Fitting a nanobody to the loops of an F5/8 type C domain

How can a small binder grip a surface that mixes aromatic rings, charged side chains and exposed backbone? Rings offer surfaces to bury, but every polar group covered at the same time gives up water and needs a new partner. This is the problem posed by a site, made mostly of loops, on an F5/8 type C domain-containing protein from unclassified Bacteroidota.

Target sequence: MAVLISSCGNEKKDENKTDKDTTKTEKPKKEVKKDEAASMDKEFKADKNGQWAIAAEASSSYAGKATGKTASWSADQMIGAPDVDKYGDNGKAWASAEQDLGNEWVMLSYEKPVYATEVRIRMTYNPGAVARIELRDVNGKIIEVYNAKDTKKYNGKIAWFVTTFEKTKTLVKDVKITLDSKGVSGWNEIDAVQLVGTAE

Starting nanobody: QVQLVESGGGLVQAGGSLRLSCAASGSTFSDAVVGWYRQAPGKQRELVAAINYRGYTNYADSVKGRFTLSRDNAKNTVYLQMNSLKPEDTAVYYCNVQDYGDYWGQGTQVTVSS

The two are predicted to dock like this:
């Protein structure tokens, strides 16, 4: 099950354990204008089981042959932790050479092979195009962990696309993401991809 | 290497038009991402418009529909046509060329009076 419930994020069911009849008030919640992506940024950056990519490739890039973190819109913009600070077209994110062409893909590589449990994709412009996520283990085996149409509504904000799955049986070190760029108008931009897992 | 000369800036009334030019010398302009950035006093430099090696343009949301980026590869020149100018467009405009390196012009001032 790869689709994240992005509206609230991990609100648990009310079925896990009933408490006694108490009148305790929930502590005040600063909910009025909560930036869900900013909260998730903080959580994910602190996650010691999360890795940020050390290398990236793409089917195409707006940057053409230019590479490196200084090359606006290059695949290398997906290396490392998030650095796009607000929603919109931003050269610190990867963009394809053409908008809305159809299938585009990106490939992220990681320093430490892990038994993976989660992939987190930070979509910084025109989110909703993620169509397939595949892992590649150290022996070259492909493990598909997401293949569906994203039907979630996005409100012009940076969003995390989070896919959680059963821990892989083998160590993985690469993540390939396929985008349906024709299905979501405009450039579909990504600035970071986190691989979550453990060495054991 | 690549040398960039901007021109076409100046003072204009709100609602008016200007055309900026950036002429490049030294390298294969047609393989680069070329564009314009602007910086108002006390603000960060921001993207205005870019055109990539395949001819696809992108624009900042604040200028869409008012500004048009074009290139003339024969003259190694990129143009920014700025229409319906607003005081908020007042800034120094910098030409940028990105291929194997990242090159910037010295900037040209655009001032839009109300």
């Amino acid at each position: 099950m790869a689709v994240l419930i992005s509206s609230c994020g991990n609100e648990k069911k009310d079925e896990n354990k009933t408490d006694k009849d108490t009148t305790k008030t929930e502590k005040p919640k600063k909910e009025v204008k909560k930036d869900e992506a900013a909260s998730m940024d903080k959580e994910f950056k602190a996650d010691k089981n999360g890795q940020w990519a050390i290398a990236a490739e793409a089917s195409s890039s707006y940057a053409g042959k230019a590479t490196g973190k200084t090359a606006s819109w290059s695949a290398d913009q997906m290396i490392g932790a998030p650095d796009v600070d607000k929603y919109g077209d931003n050269g610190k994110a990867w963009a394809s050479a053409e908008q809305d062409l159809g299938n585009e893909w990106v490939m992220l590589s990681y320093e430490k092979p892990v038994y993976a449990t989660e992939v987190r994709i930070r979509m910084t412009y025109n989110p909703g195009a993620v169509a397939r996520i595949e892992l590649r283990d150290v022996n070259g085996k492909i493990i598909e962990v997401y293949n569906a149409k994203d039907t979630k509504k996005y409100n012009g904000k940076i969003a995390w696309f989070v896919t959680t799955f059963e821990k892989t049986k083998t160590l993985v070190k690469d993540v390939k993401i396929t985008l349906d760029s024709k299905g979501v108008s405009g450039w579909n931009e990504i600035d970071a991809v986190q691989l979550v897992g453990t060495a054991e | 290497q690549v040398q960039l000369v901007e021109s076409g800036g100046g003072l204009v009334q709100a609602g008016g038009s200007l055309r900026l030019s950036c002429a490049a010398s030294g390298s294969t302009f047609s393989d680069a991402v070329v564009g314009w950035y602007r910086q108002a006093p006390g603000k960060q430099r921001e993207l205005v418009a870019a055109i990539n090696y395949r001819g696809y343009t992108n624009y900042a949301d604040s200028v869409k529909g008012r500004f048009t980026l074009s290139r003339d590869n024969a003259k190694n020149t990129v143009y920014l046509q700025m229409n319906s100018l607003k005081p908020e467009d007042t800034a120094v405009y910098y030409c940028n060329v990105q291929d194997y390196g990242d090159y910037w012009g010295q900037g040209t001032q655009v001032t839009v009076s109300s």

All structures and outcomes here come from computation, not experiment. Numbering runs sequentially along each chain, without an antibody scheme.

At the start, the binder's CDR2 lies against the target's Tyr62, Trp73, Ala97, Glu98 and Trp187. Val33 of CDR1 meets the target's Tyr62 and Ala63, and CDR3 reaches the stretch from Lys65 to Ser72. Replacements always refer to the binder. Each mutant is made from, and compared with, the best design so far.

Problem. Is the combination I51F, N58S, D99N and Y100K harmful or helpful?

Solution. Very harmful, the prediction suggests, and it is dropped. No reliable bound structure emerges, so only the old contacts can guide us. The binder's Asn58 hydrogen-bonds to the target's Tyr62 and Asp89, which a shorter serine may not reach. Tyr100 rests against the target's Lys65, where a lysine would bring like charges together. Positions 51 and 99 only graze the target, and no single cause can be identified.

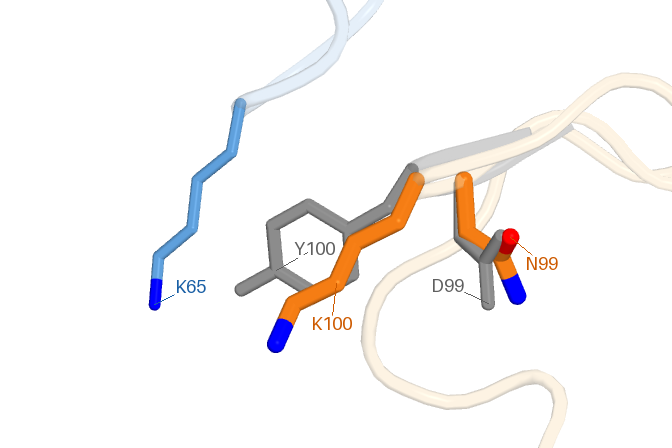
Y100K and D99N near the target's Lys65, with the mutant laid onto the earlier pose, old side chains gray, new ones orange and target residues blue. In every panel, a dashed line is a polar contact in that particular model; the description keeps to bonds found in a majority of the models.

Problem. What do T57I and N58K do to recognition of the target?

Solution. Predicted recognition improves greatly, and this becomes the best design so far. The binder's Lys58 trades asparagine's hydrogen bonds for salt bridges with the target's Asp89 and Glu189, while lying against Tyr62, Trp73 and Trp187. Lysine suits such a spot, with a hydrocarbon stem for the rings and a positive tip for the acids. Position 57 makes only glancing contact either way, so Lys58 is the likelier cause.

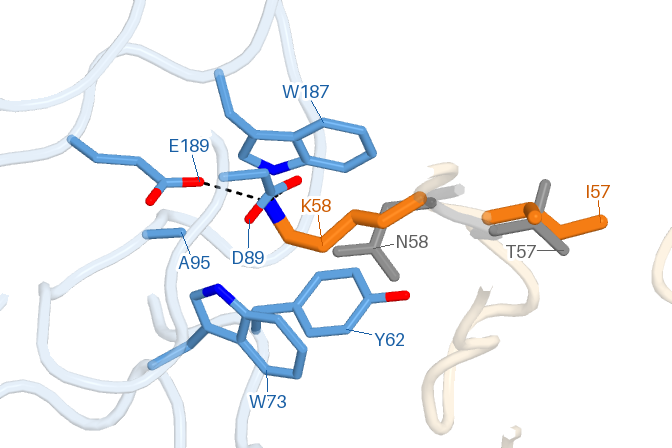
N58K and T57I beside the target's Tyr62, Trp73, Asp89, Trp187 and Glu189.

Problem. How do K58N and Y100P alter recognition?

Solution. It is predicted to worsen sharply, and neither is kept. The model cannot place this mutant with confidence. Asparagine gives up the salt bridges to the target's Asp89 and Glu189. Yet the starting design has a bound pose with Asn58, so the proline, which restricts the CDR3 backbone, may share the blame.

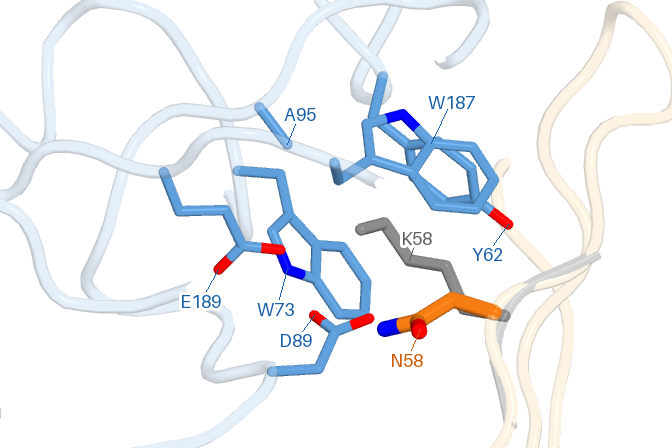
K58N, laid onto the earlier pose, among the target's Tyr62, Trp73, Asp89, Trp187 and Glu189.

Problem. Could you say whether A50R, Y53W, R54K and Y56W together favour binding?

Solution. No, they are modelled as strongly unfavourable and are discarded. The binder's Arg50 gains a salt bridge with the target's Asp89, and Lys54 forms one with Glu98, but the pose shifts. Trp53 keeps only the target's Gly64, Trp56 lacks tyrosine's hydrogen bond to Glu98, and the binder's Leu47 leaves the target's Trp73. The added bulk probably spoils the fit.

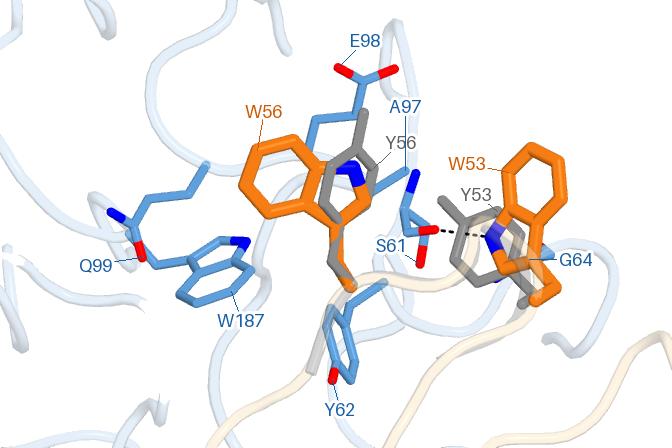
Y56W and Y53W near the target's Tyr62, Gly64, Glu98 and Trp187, with the old binder laid onto the new pose.

Problem. Are S30K and Y100N expected to increase affinity?

Solution. Yes, an increase is expected, and both are carried forward. Position 30 has no lasting contact before or after, and Asn100 only brushes the target's Lys65, against which tyrosine lay. The binder's Gln98 gains a hydrogen bond to the target's Ser72, but other contacts disappear, so the gain has no clear explanation.

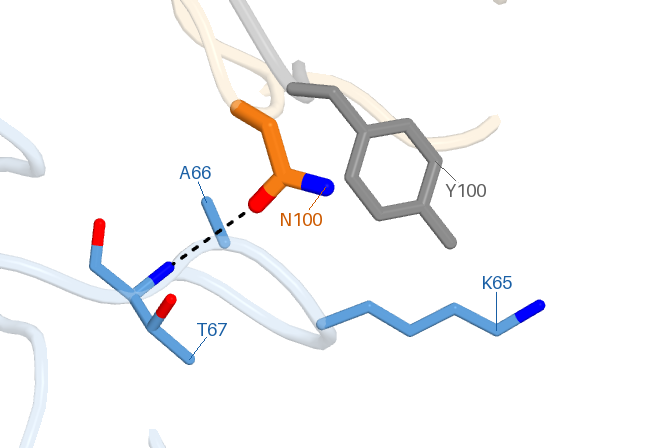
Y100N beside the target's Lys65, Ala66 and Thr67.

Problem. Do N52V and D102Y harm or help?

Solution. They apparently do great harm to predicted binding and are left behind. No trustworthy pose is found. The binder's Asn52 sits against the target's Tyr62 and hydrogen-bonds to the backbone of Tyr62 and Ala97. Valine's side chain cannot form such bonds, a plausible cause, although a bulky tyrosine at the marginal position 102 could also interfere.

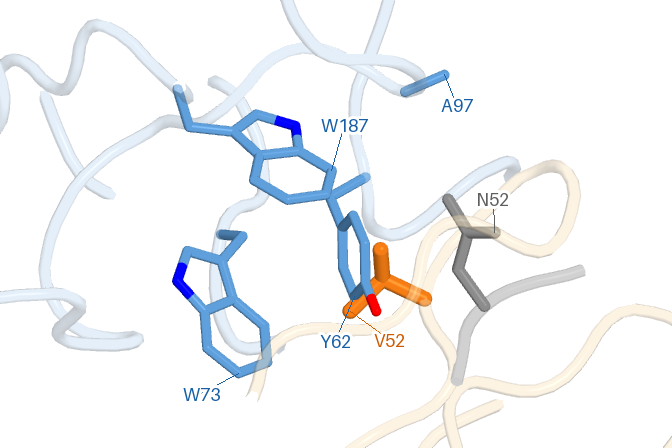
N52V, laid onto the earlier pose, near the target's Tyr62, Trp73, Ala97 and Trp187.

Problem. What effect do V33P, K58N, N100G and D102Q have on recognition?

Solution. Recognition suffers badly in the model, and the mutant is rejected. Its placement is uncertain. Position 58 again loses the charge that pairs with the target's Asp89 and Glu189, while proline may distort the backbone where the binder's Val33 meets the target's Tyr62 and Ala63. The two CDR3 replacements affect residues with little contact.

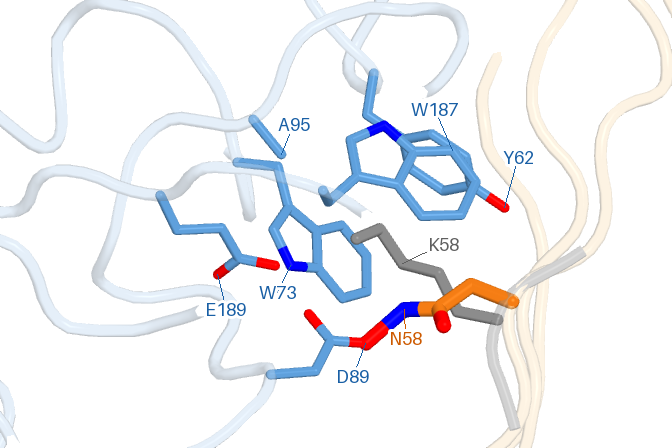
K58N with the target's Tyr62, Trp73, Asp89, Trp187 and Glu189.

Problem. How do V33W and N52Y change the way the binder recognises the target?

Solution. Computed recognition becomes much worse, so neither stays. No convincing complex forms. The binder's Val33 and Asn52 both touch the target's Tyr62, and two large rings probably overcrowd that space. Tyrosine also lacks the amide with which Asn52 engages the target's backbone.

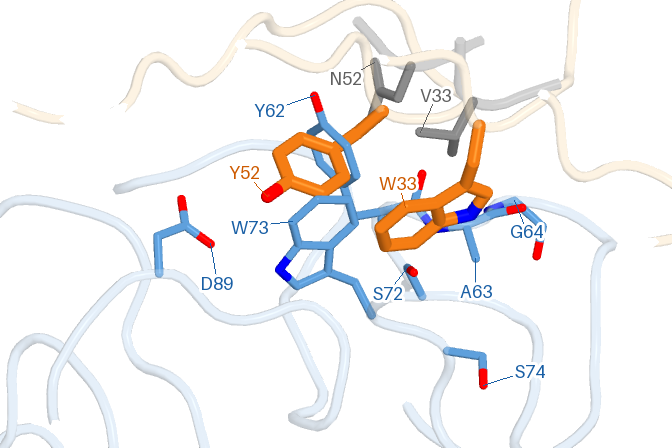
V33W and N52Y, laid onto the earlier pose, near the target's Tyr62, Ala63 and Trp73.

Problem. Is the set A50Q, N52K, Y53M and Q98Y a favourable change?

Solution. No, it is predicted to be highly unfavourable and is set aside. With no dependable pose, we can only see what is at risk. Glutamine needs more room than the binder's Ala50 occupies against the target's Trp73. The set also removes the Asn52 amide, the Tyr53 ring beside the target's Ala63 and Gly64, and the Gln98 side chain at the target's Ser72.

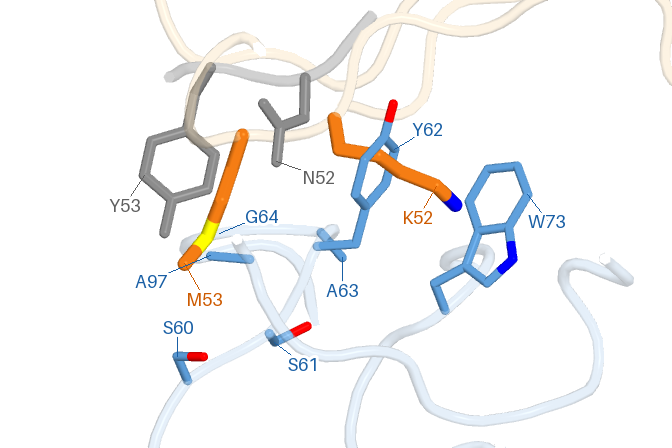
Y53M and N52K, laid onto the earlier pose, near the target's Tyr62, Ala63, Gly64 and Ala97.

Problem. Should we expect R54N and Y56K to raise affinity?

Solution. No, little change is expected, and the best design so far stands. The binder's Asn54 loses arginine's salt bridge with the target's Glu98, but Lys56 forms one instead. Lys56 also preserves tyrosine's contact with the target's Trp187 and its backbone hydrogen bond to Tyr62. Moving the positive charge seems to be an even trade.

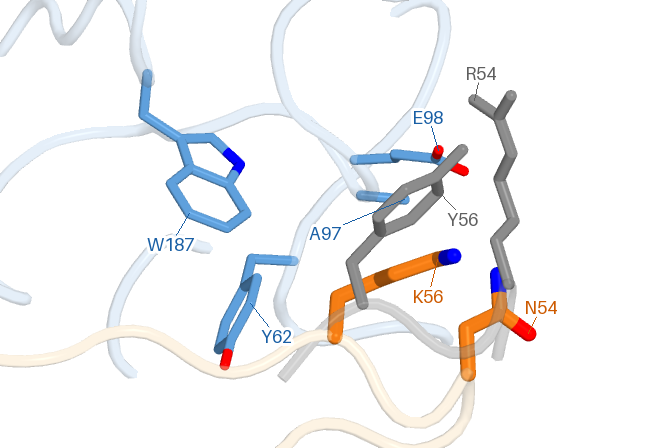
Y56K and R54N beside the target's Tyr62, Ala97, Glu98 and Trp187.

Problem. Are I51L and R54H harmful or helpful?

Solution. Very harmful, by the prediction, and they are not adopted. The binder's His54, probably uncharged, loses the salt bridge to the target's Glu98, this time with no lysine to take over. Tyr53 also slips off the target's Ala97. Leu51 grazes the target's Tyr62 as isoleucine did, though it might alter the binder's own packing. These modest changes do not fully explain so large a drop.

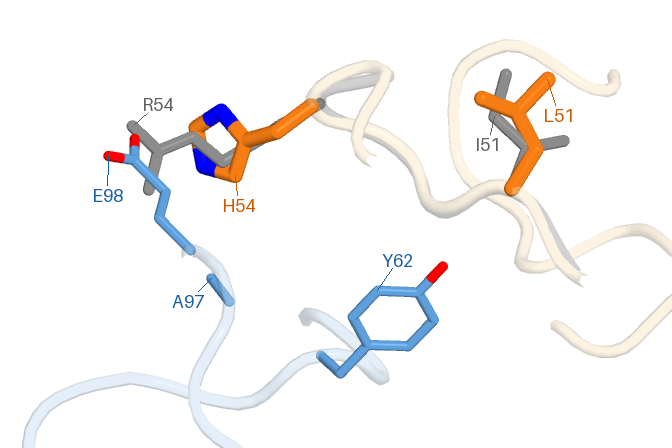
R54H and I51L near the target's Tyr62, Ala97 and Glu98.

Problem. What happens to recognition with Y56Q and K58F?

Solution. Predicted recognition suffers, and the pair is dropped. The binder's Phe58 touches the target's Asp89, Tyr125 and Trp187, but loses both salt bridges and the contacts with Tyr62 and Trp73. Gln56 keeps most of tyrosine's contacts, except the hydrogen bond to the target's Glu98. An uncharged ring beside two acids is the likelier problem.

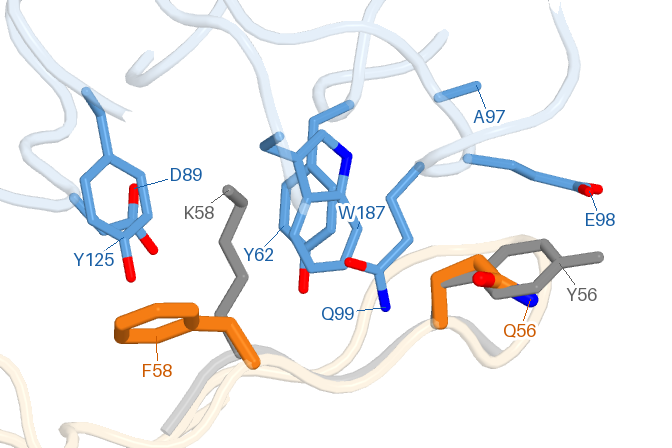
K58F and Y56Q among the target's Tyr62, Asp89, Glu98, Tyr125 and Trp187.

Problem. How do Y56S and I57A affect recognition?

Solution. It is essentially unchanged in the model, and the mutant is not taken forward. The binder's Ser56 lets go of the target's Glu98 but still touches Trp187, and its hydrogen bond to Tyr62 survives because it comes from the backbone. Arg54 now lies against the target's Ala97 and Glu98, perhaps compensating. Ala57 is as peripheral as isoleucine, which supports crediting the earlier gain to Lys58.

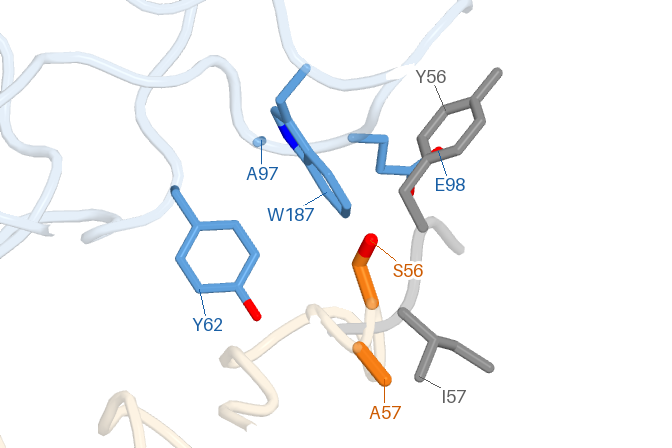
Y56S and I57A beside the target's Tyr62, Ala97, Glu98 and Trp187.

Problem. Would you call Y53K and Y56N favourable for binding?

Solution. They are predicted to be about neutral, so the best design so far remains. The binder's Lys53 makes no lasting contact, giving up the target's Ala63, Gly64 and Ala97. Asn56 stays against the target's Glu98 and Trp187 and adds a hydrogen bond to the Ala97 backbone. Either that offsets the loss or the Tyr53 ring contributes little.

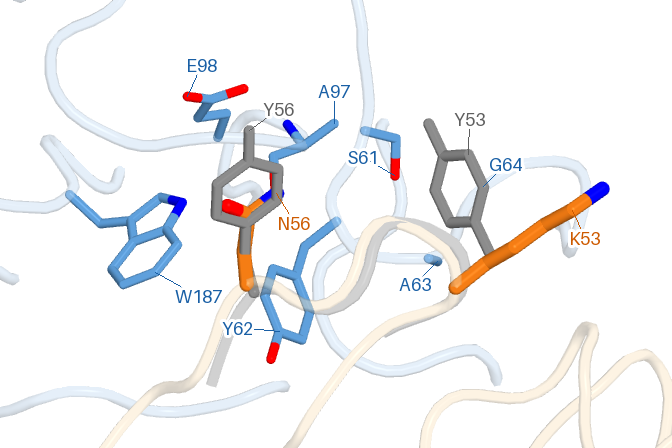
Y56N and Y53K near the target's Ala63, Gly64, Ala97, Glu98 and Trp187.

Problem. Is affinity expected to rise with D31G, V33T, Y56R and K58E?

Solution. No, a large decrease is expected, and none is retained. The binder has no well-defined pose. Glu58 would face the target's Asp89 and Glu189 with a like charge, the most obvious suspect. Thr33 adds a hydroxyl to a nonpolar contact, Arg56 replaces the ring beside the target's Glu98, and position 31 has no steady contact to lose.

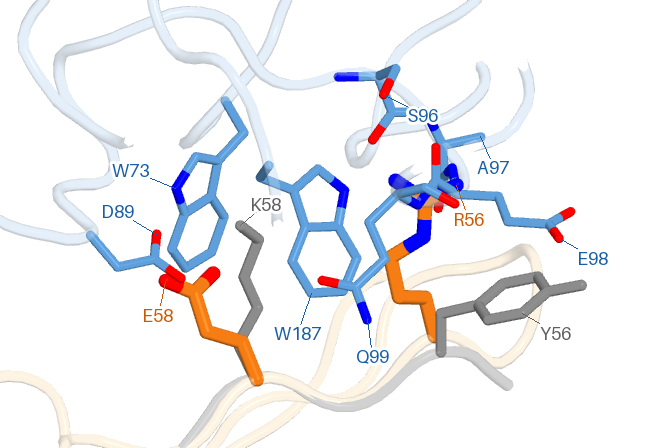
K58E and Y56R, laid onto the earlier pose, near the target's Trp73, Asp89, Glu98 and Trp187.

Problem. Are V34P, Y56K, D99Y and D102V together harmful or helpful?

Solution. Helpful, the prediction suggests, and this becomes the best design so far. The binder's Lys56 makes a salt bridge with the target's Glu98, now alongside that of Arg54. Two CDR3 positions that hardly touched the target engage it: Tyr99 forms a backbone-to-backbone hydrogen bond with Ala66, and Val102 settles against Thr70 and Ala71. Pro34 stays out of contact. The binder's framework Tyr37 gains a hydrogen bond to the target's Ser72, though Asn52 loses its bonds to Tyr62. No one replacement can claim the gain.

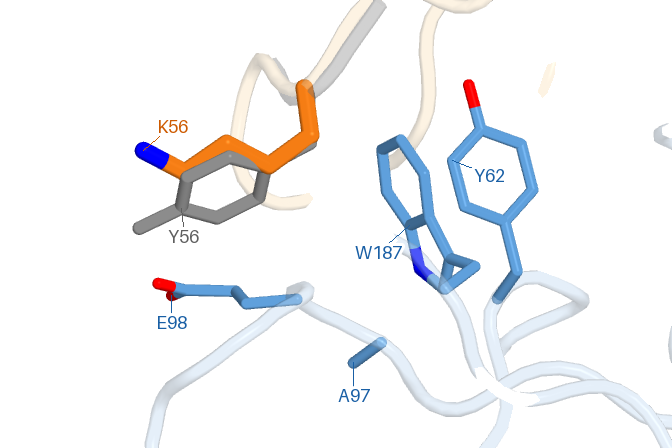
Y56K beside the target's Tyr62, Ala97, Glu98 and Trp187.

Problem. How is recognition affected by A50V, N52L, K56I and I57Y?

Solution. It is predicted to suffer severely, and the mutant is discarded. No credible pose remains. The binder's Leu52 cannot supply asparagine's hydrogen bond to the target's Ala97 backbone, Ile56 cannot pair with Glu98, and Val50 may crowd Trp73. Tyr57 adds bulk at the edge. Making CDR2 greasier probably leaves polar groups on the target without partners.

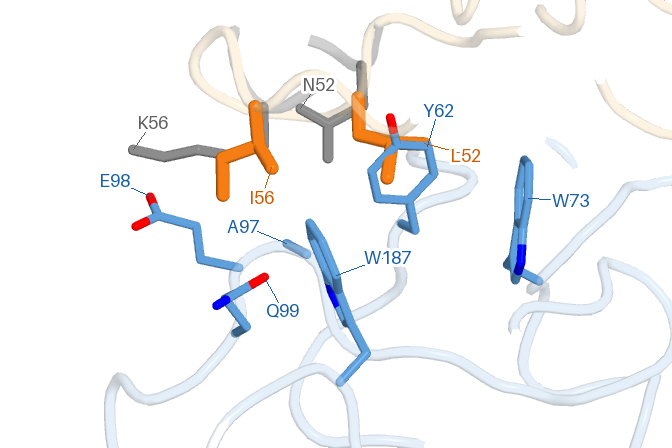
K56I and N52L, laid onto the earlier pose, near the target's Tyr62, Ala97, Glu98 and Trp187.

The best design overall carries S30K, V34P, Y56K, T57I, N58K, D99Y, Y100N and D102V. It has a confidently modelled interface and is predicted to bind far better than the start.

Final nanobody: QVQLVESGGGLVQAGGSLRLSCAASGSTFKDAVPGWYRQAPGKQRELVAAINYRGKIKYADSVKGRFTLSRDNAKNTVYLQMNSLKPEDTAVYYCNVQYNGVYWGQGTQVTVSS

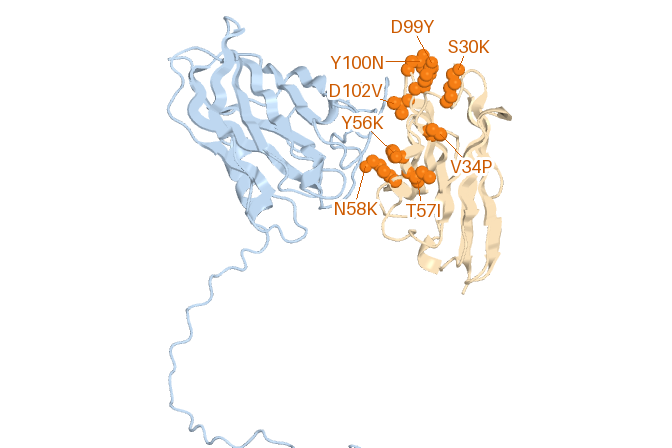
The whole final complex, with the target pale blue, the binder pale orange and side chains that differ from the start as orange spheres.

What does this target want? Above all, the predictions favour lysine at binder position 58, lying among the target's Tyr62, Trp73 and Trp187 and reaching Asp89 and Glu189. They also favour a positive charge near the target's Glu98, from Arg54, Lys56 or both. Position 56 tolerates serine, asparagine or tyrosine too, and the rings at 53 and 100 appear dispensable.

Around the target's Tyr62 and Trp73, the predictions favour keeping the binder's compact Val33 and Ala50, and Asn52 with its bond to the target's Ala97 backbone. Every mutant altering these, or Ile51, fares much worse, although none changes one alone. In CDR3, the favoured design has Gln98 at the target's Ser72, the backbone of 99 at Ala66 and a small nonpolar side chain at 102 against Thr70 and Ala71. The predictions argue against added bulk at 33, 50 and 52, loss of the amide at 52, and a neutral or acidic residue at 58.